Substitutions in a minibinder for sigma-24

The target is RNA polymerase subunit sigma-24 from Phycisphaerae.

Target sequence: MKGSALNHASGSHLGPRDSDELTPLLELQLVEAYRDGDPDAMERLLRGYQGRVYAVCYRMIRNPEIASDLAQDSMLRVIQNLSSYDGRAKLSTWIIRVTMNCCFSHMRKQKLRNHSSLDAIEESIGQMQRSGEPQPDDRIQQRQQSESVQSAFQALDPDNRALLVLRDLQGLDYQQIGEVFEIPVGTVKSRLFRARAALREAVQMEQDQQD

Starting binder: MEESSSSSSAEEEVIRKFKRRFWGFQKQAIKLIVALLDKAQDRYVERLMDDEEDDDDDDDDDDDDDDDDDGPEILKLINRIFERFEEALEEEEE

All structures and binding outcomes here are predictions, with no experimental measurements behind them.

1. Q: Binder Leu37 rests on target Tyr54, Ala55, Tyr58 and Arg59, and Leu48 on target Arg196, Leu199 and Arg200. Do Leu37 to His and Leu48 to Met improve binding? A: No, a large regression is predicted, with no reliable placement on the target. Either nonpolar contact may depend on leucine's shape.

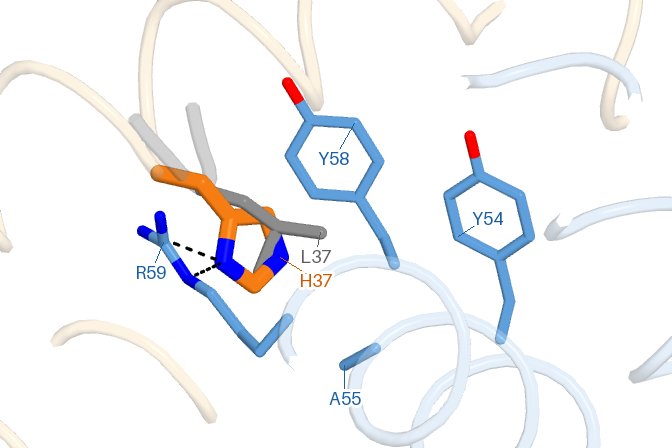
Leu37 to His near target Tyr54, Ala55, Tyr58 and Arg59, with the old side chain gray, the new one orange and target residues blue. These views use one predicted model apiece and draw its polar contacts as dashes; some don't hold up in repeat predictions, and the text doesn't count them.

2. Q: Binder Glu11 grazes the target and Lys19 has no steady partner. Would Glu11 to Gln with Lys19 to Ile outcompete the best design so far? A: Plausibly not; they are predicted to be evenly matched. Ile19 gains target Gln72, Met75 and Leu76, but binder Phe18 loses Met75, perhaps offsetting the gain.

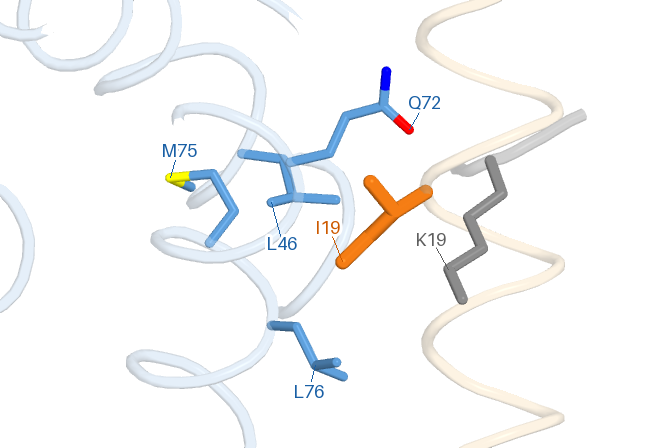
Lys19 to Ile near target Gln72, Met75 and Leu76.

3. Q: Binder Phe18 touches target Gln72 and Met75; Val34, target Tyr58 and Pro64; Asp42, target Ser146 and Gln150; and Val45, target Val149 and Val203. Would Phe18 to Leu, Val34 to Ile, Asp42 to Ala and Val45 to Tyr be an upgrade? A: No, a steep predicted downgrade, with no dependable pose. Larger replacements for the valines may crowd the interface.

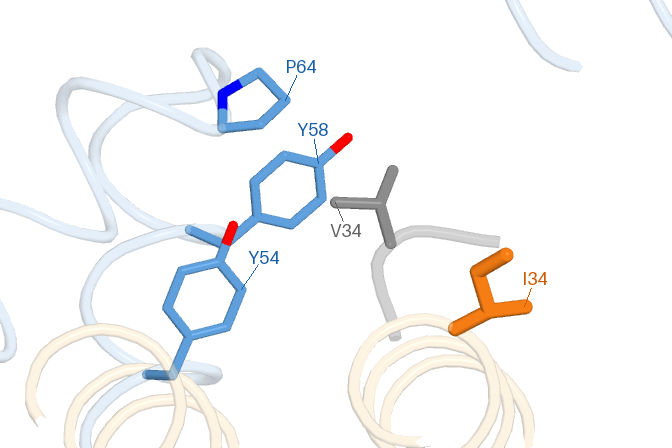
Val34 to Ile, overlaid on the earlier pose, near target Tyr54, Tyr58 and Pro64.

4. Q: Binder Leu37 and Leu48 lie against the target, Asp60 skims it, and Glu86 pairs with target Arg47. Do Leu37 to Phe, Leu48 to Glu, Asp60 to Glu and Glu86 to Lys impair binding? A: Yes, predicted binding is badly impaired and the pose is uncertain. Besides altering both leucines, the variant risks repulsion between Lys86 and target Arg47.

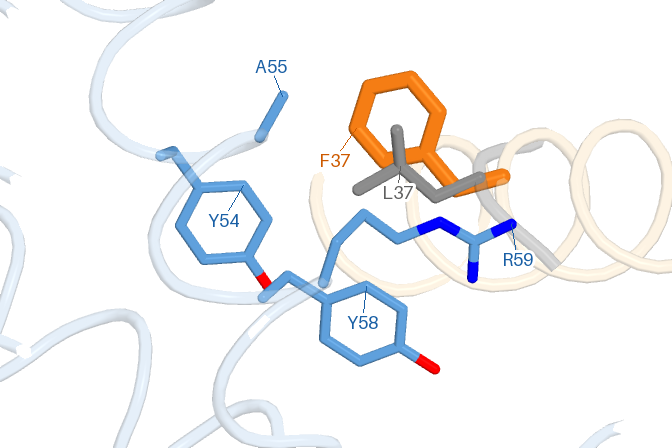
Leu37 to Phe near target Tyr54, Ala55, Tyr58 and Arg59.

5. Q: Binder Phe18 meets target Gln72 and Met75, and Phe22 meets target Gln50. Are Phe18 to Met and Phe22 to Leu an improvement? A: No, the prediction is a major regression without a settled pose. Losing the broad ring at 18 may matter, though neither substitution is tested alone.

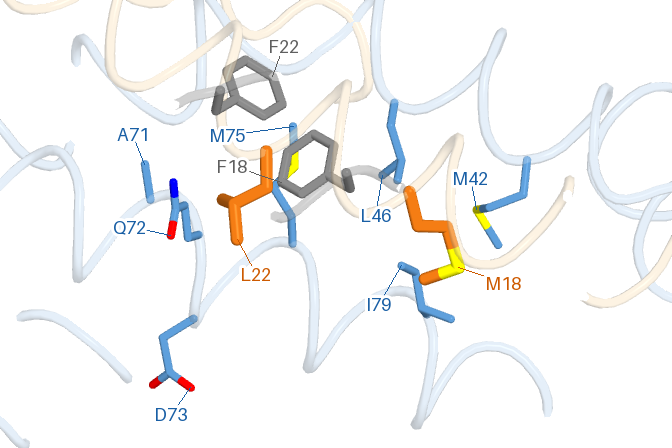
Phe18 to Met and Phe22 to Leu, overlaid on the earlier pose, near target Leu46, Gln72 and Met75.

6. Q: Binder Ile78 sits on target Gly51, while Glu11, Asp64 and Arg80 make little or no contact. Would Glu11 to Tyr, Asp64 to Trp, Ile78 to Arg and Arg80 to Asn outcompete the best design so far? A: No, they are expected to lose heavily, and no clear complex emerges. Arg78 may put positive charge too near target Arg52.

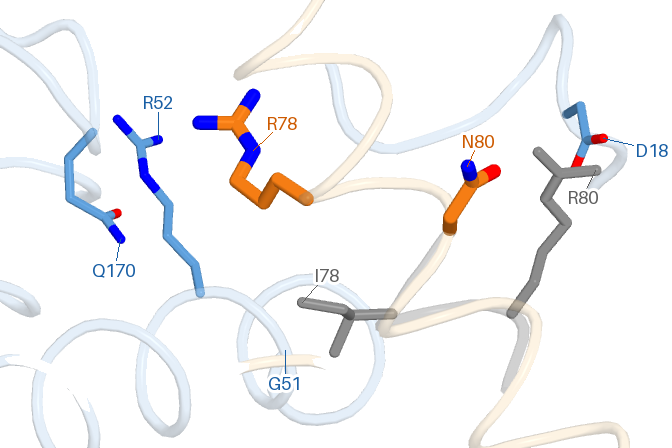
Ile78 to Arg and Arg80 to Asn, overlaid on the earlier pose, near target Gly51, Arg52 and Gln170.

7. Q: Binder Lys17 forms a salt bridge with target Glu43; Glu90 forms one with target Arg47 but also lies near Glu43. Would Lys17 to Glu and Glu90 to Ala be an upgrade? A: No, the prediction is a wash. Both bridges vanish, suggesting they contribute little or that relieving repulsion at 90 compensates.

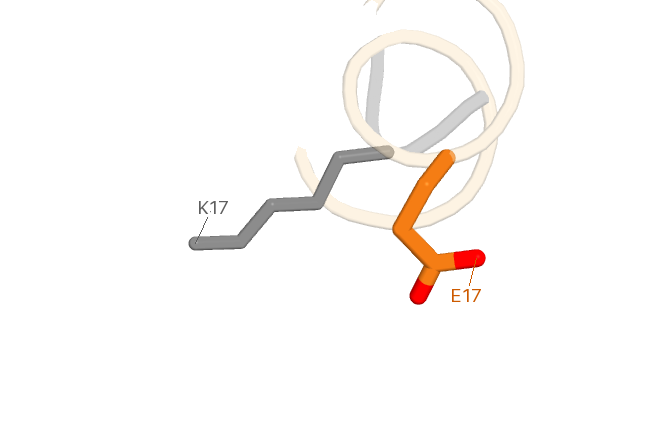
Lys17 to Glu, with the old binder overlaid on the new pose and no target residue close enough to draw.

8. Q: Binder Leu37 and Leu48 press on target helices, while loop residues Asp60 and Asp61 hardly engage. Do Leu37 to Tyr, Leu48 to Glu, Asp60 to Glu and Asp61 to Val impair binding? A: Yes, severely in the prediction, leaving placement unresolved. A bulky ring at 37 or a charge beside target Leu199 may fit poorly.

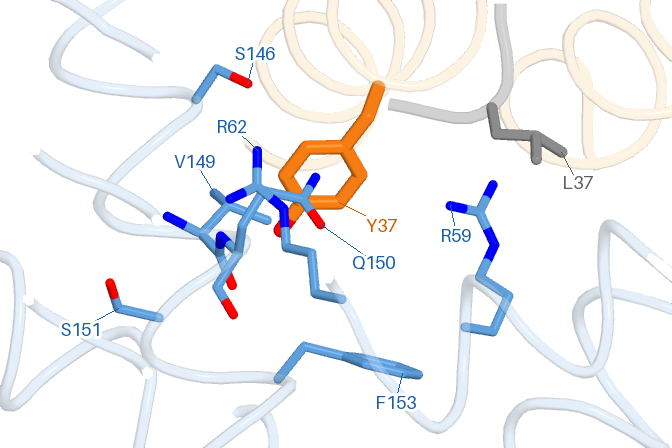
Leu37 to Tyr, overlaid on the earlier pose, near target Arg59, Gln150 and Phe153.

9. Q: Alongside the two leucine contacts, binder Phe82 covers target Gln50, Gly51 and Tyr54, and Glu83 brushes target Arg47. Do Leu37 to Ile, Leu48 to Met, Phe82 to Tyr and Glu83 to Met improve binding? A: No, computed binding regresses sharply, with no trustworthy pose. Staying hydrophobic at 37 and 48 may not suffice, although the other substitutions could be responsible.

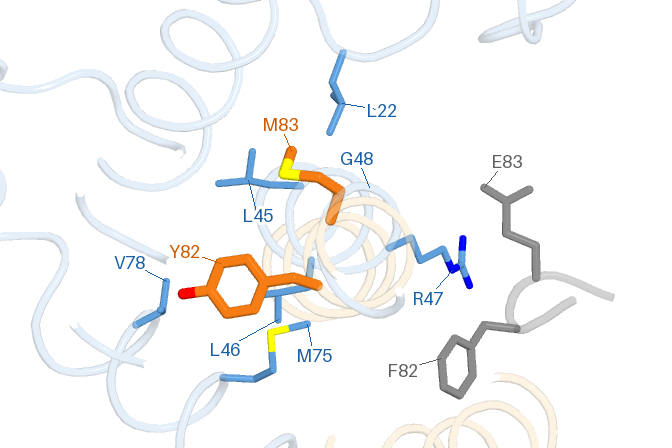
Phe82 to Tyr and Glu83 to Met, overlaid on the earlier pose, near target Leu46, Arg47 and Gly48.

10. Q: Binder Lys17 and Glu90 form salt bridges, Phe18 touches target Met75, and Asp42 hydrogen-bonds to target Ser146 and Gln150. Would Lys17 to Leu, Phe18 to Leu, Asp42 to Trp and Glu90 to Asp outcompete the best design so far? A: No, they are predicted to lose badly, without a definite pose. Variant 7 tolerates changes at 17 and 90, so suspicion falls on 18 and 42.

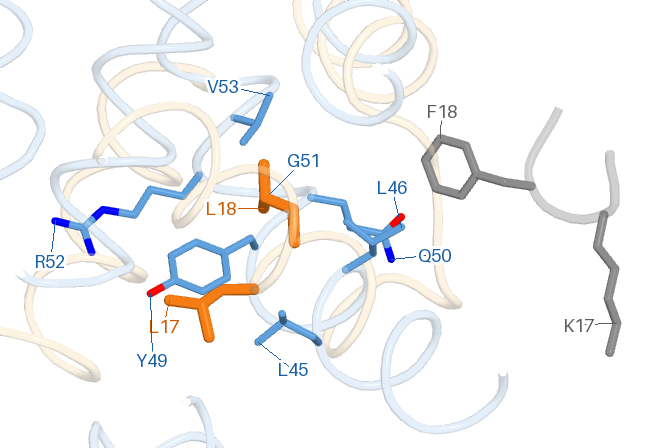
Phe18 to Leu and Lys17 to Leu, overlaid on the earlier pose, near target Leu46, Tyr49 and Gln50.

11. Q: Binder Ile15 contacts target Leu76 and Ile79, Trp23 contacts target Gln72, and Phe22 and Phe82 share target Gln50. Would Ile15 to Leu, Phe22 to Gln, Trp23 to Arg and Phe82 to Val be an upgrade? A: No, a large predicted downgrade, with placement in doubt. Removing three aromatic side chains probably sacrifices too much packing.

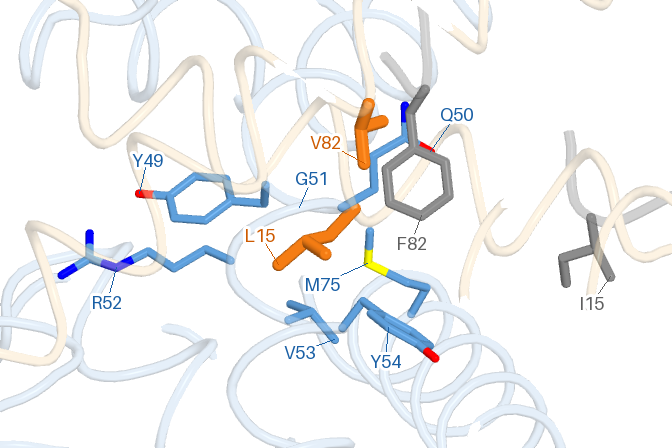
Phe82 to Val and Ile15 to Leu, overlaid on the earlier pose, near target Gln50, Tyr54 and Met75.

12. Q: Binder Leu37 lies between target Tyr54 and Arg59, and Asp64 only grazes target Arg167. Do Leu37 to Arg and Asp64 to Gly impair binding? A: Yes, greatly according to the prediction, which yields no reliable arrangement. The likelier cause is Arg37, bringing charge to a largely nonpolar patch beside another arginine.

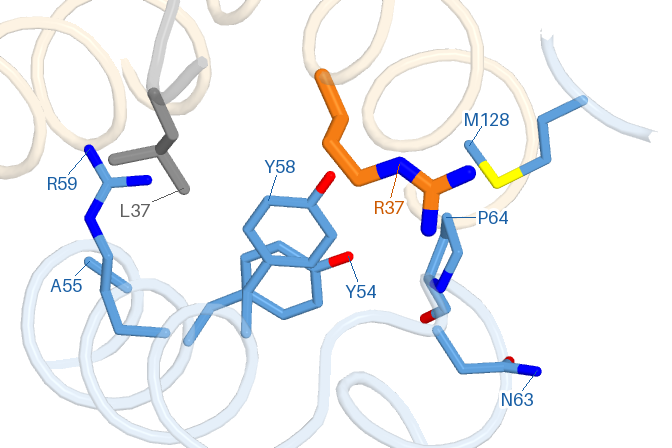
Leu37 to Arg, overlaid on the earlier pose, near target Tyr54, Tyr58 and Arg59.

13. Q: Binder Val34 touches target Tyr58 and Pro64; Asp38 bonds to target Tyr58 and Arg62; Asp63 pairs with target Arg196; and Asn79 hydrogen-bonds to the backbone of target Gly48 and Gly51. Do Val34 to Gly, Asp38 to Gln, Asp63 to Trp and Asn79 to Asp improve binding? A: No, a regression is predicted. Gln38 finds target Ser146 and Gln150, but both salt bridges and most packing at 34 disappear. Asp79 loses the backbone bonds, probably because it cannot donate hydrogen bonds as asparagine's amide does.

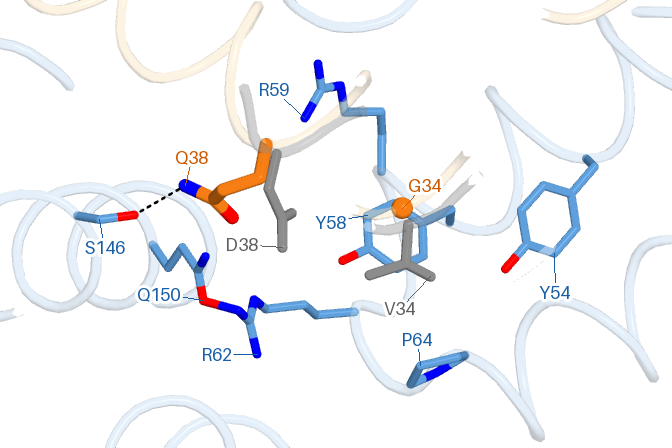
Asp38 to Gln and Val34 to Gly near target Tyr58, Arg62, Pro64 and Gln150.

14. Q: Binder Gly24 and Phe25 lack steady partners, Ile33 touches target Tyr54, and Leu75 touches target Arg52 and Gln170. Would Gly24 to Trp, Phe25 to Arg, Ile33 to Thr and Leu75 to Asn outcompete the best design so far? A: Yes, the prediction says they would, and all four carry forward. Thr33 keeps Tyr54, while Trp24 and Arg25 make no steady contact. Asn75 keeps Arg52 and hydrogen-bonds to Gln170, plausibly suiting this polar spot, though its contribution is not isolated.

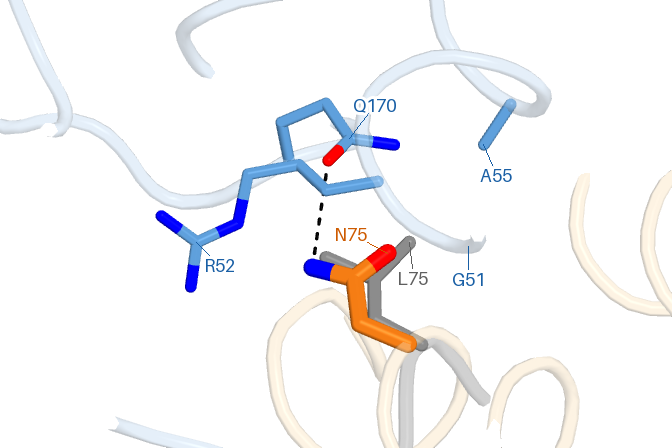
Leu75 to Asn near target Arg52 and Gln170.

15. Q: Binder Leu37 rests on target Tyr54, Ala55 and Tyr58, Glu52 skims target Arg200, and Gln26 and Asp69 are unengaged. Would Gln26 to Glu, Leu37 to Glu, Glu52 to Met and Asp69 to Asn be an upgrade? A: No, a large downgrade is predicted. Glu37 pairs with target Arg59 and Met52 lies against Arg200, but position 37 loses Tyr54 and Ala55, and binder Asp38 loses Tyr58. The salt bridge apparently cannot replace that packing.

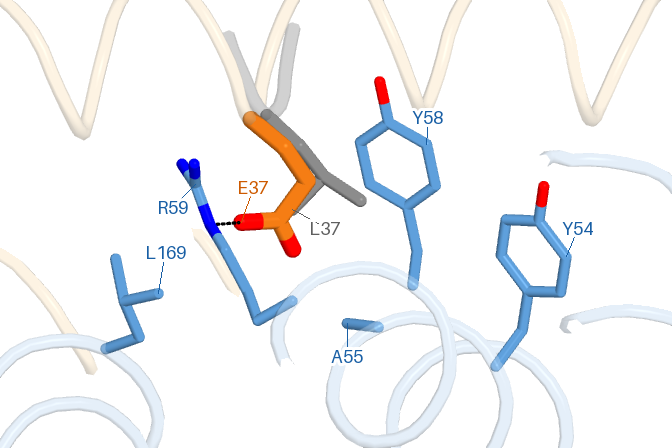
Leu37 to Glu near target Tyr54, Ala55, Tyr58 and Arg59.

16. Q: Binder Phe22 now only brushes target Gln50, while Gln41 hydrogen-bonds to target Gln150 and touches target Phe153. Do Phe22 to Asp and Gln41 to Leu impair binding? A: No, predicted binding improves, and both carry forward. Leu41 nestles among target Arg59, Val149, Gln150 and Phe153, where nonpolar packing may outweigh the lost bond. Asp22 has no steady partner, but binder Trp23 gains target Leu46 and Arg47, so either substitution could help.

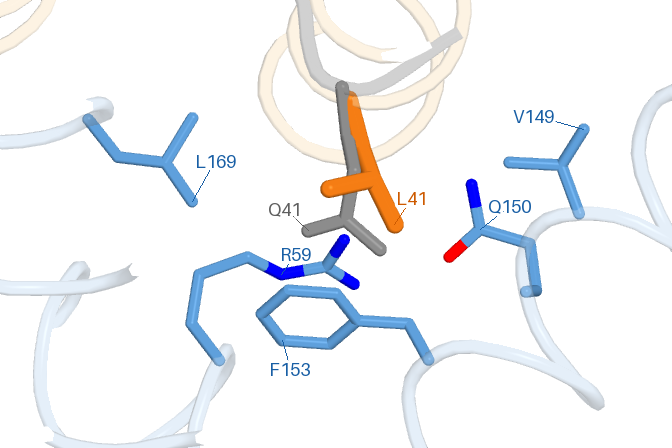
Gln41 to Leu near target Arg59, Val149, Gln150 and Phe153.

17. Q: Binder Ala10 has no steady contact, and Asn75 meets target Arg52 and Gln170. Do Ala10 to Arg and Asn75 to Gln improve binding? A: No, they are predicted to weaken it. Arg10 reaches target Gly37, and Gln75 hydrogen-bonds to both Arg52 and Gln170. These added contacts do not explain the decline.

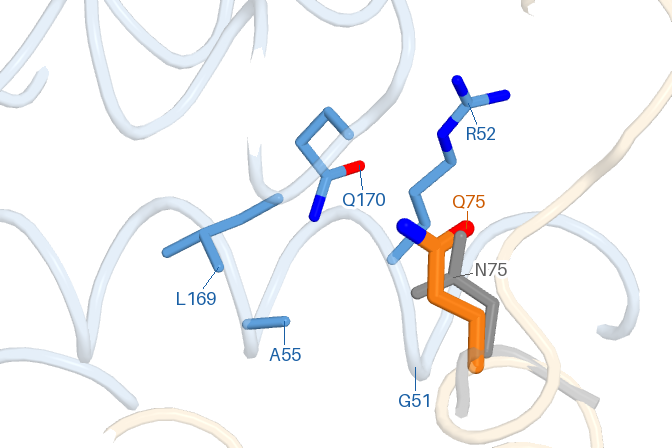
Asn75 to Gln near target Arg52 and Gln170.

18. Q: Binder Ala10 is unengaged, and Asp42 hydrogen-bonds to target Gln150. Would Ala10 to Arg with Asp42 to Val outcompete the best design so far? A: Plausibly not; the prediction has them level. Val42 trades the bond for packing on target Ser146 and Val149. Arg10 grazes target Gly37 and seems tolerated, pointing to Gln75 as the likelier problem in variant 17.

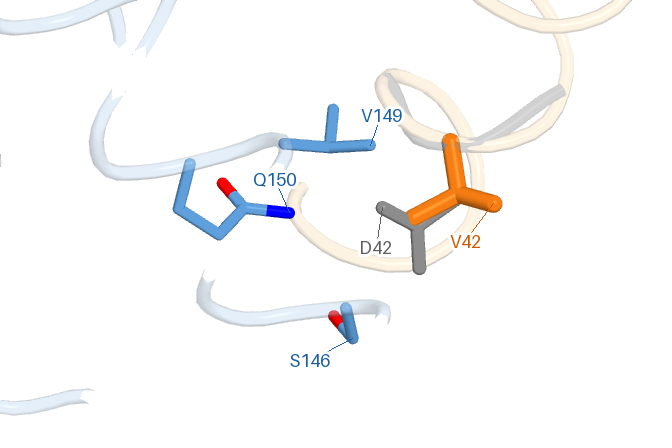
Asp42 to Val near target Ser146, Val149 and Gln150.

The best design overall is variant 16, which includes the substitutions of variant 14 and is predicted to bind far better than the starting binder.

Final binder: MEESSSSSSAEEEVIRKFKRRDWWRQKQAIKLTVALLDKALDRYVERLMDDEEDDDDDDDDDDDDDDDDDGPEINKLINRIFERFEEALEEEEE

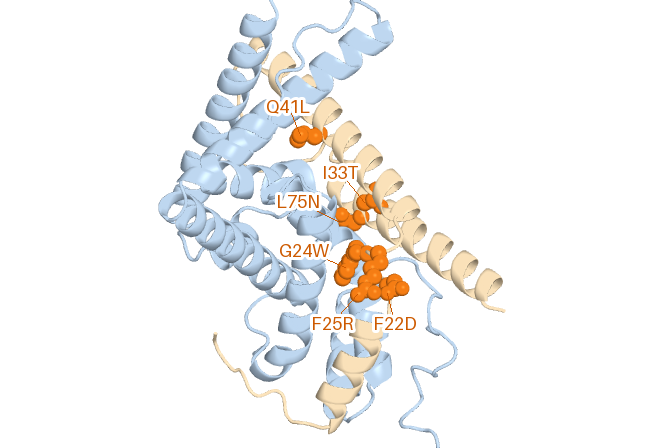
The final complex, with the target pale blue, the binder pale orange and side chains that differ from the start as orange spheres.

For this target, the predictions favor nonpolar packing along the binder's second helix: Leu37 on target Tyr54, Ala55 and Tyr58, Leu41 on target Val149 and Phe153, Val45 on target Val203, and Leu48 on target Leu199. They also favor aromatic side chains at binder 18, 23 and 24. In the final model Phe18 covers target Leu46, Met75 and Ile79, and Trp24, initially unengaged, reaches target Tyr54, Ala71 and Met75.

The favored polar contacts are binder Asp38 with target Arg59 and Arg62, Asn75 with target Gln170, and Asn79 with the target backbone. Binder position 42 appears to accept aspartate or valine, and the salt bridges at 17 and 90 look dispensable.

The predictions argue most against replacing Leu37 or Phe18, or giving up packing for a salt bridge. Because every variant combines substitutions, these preferences for individual positions remain inferences.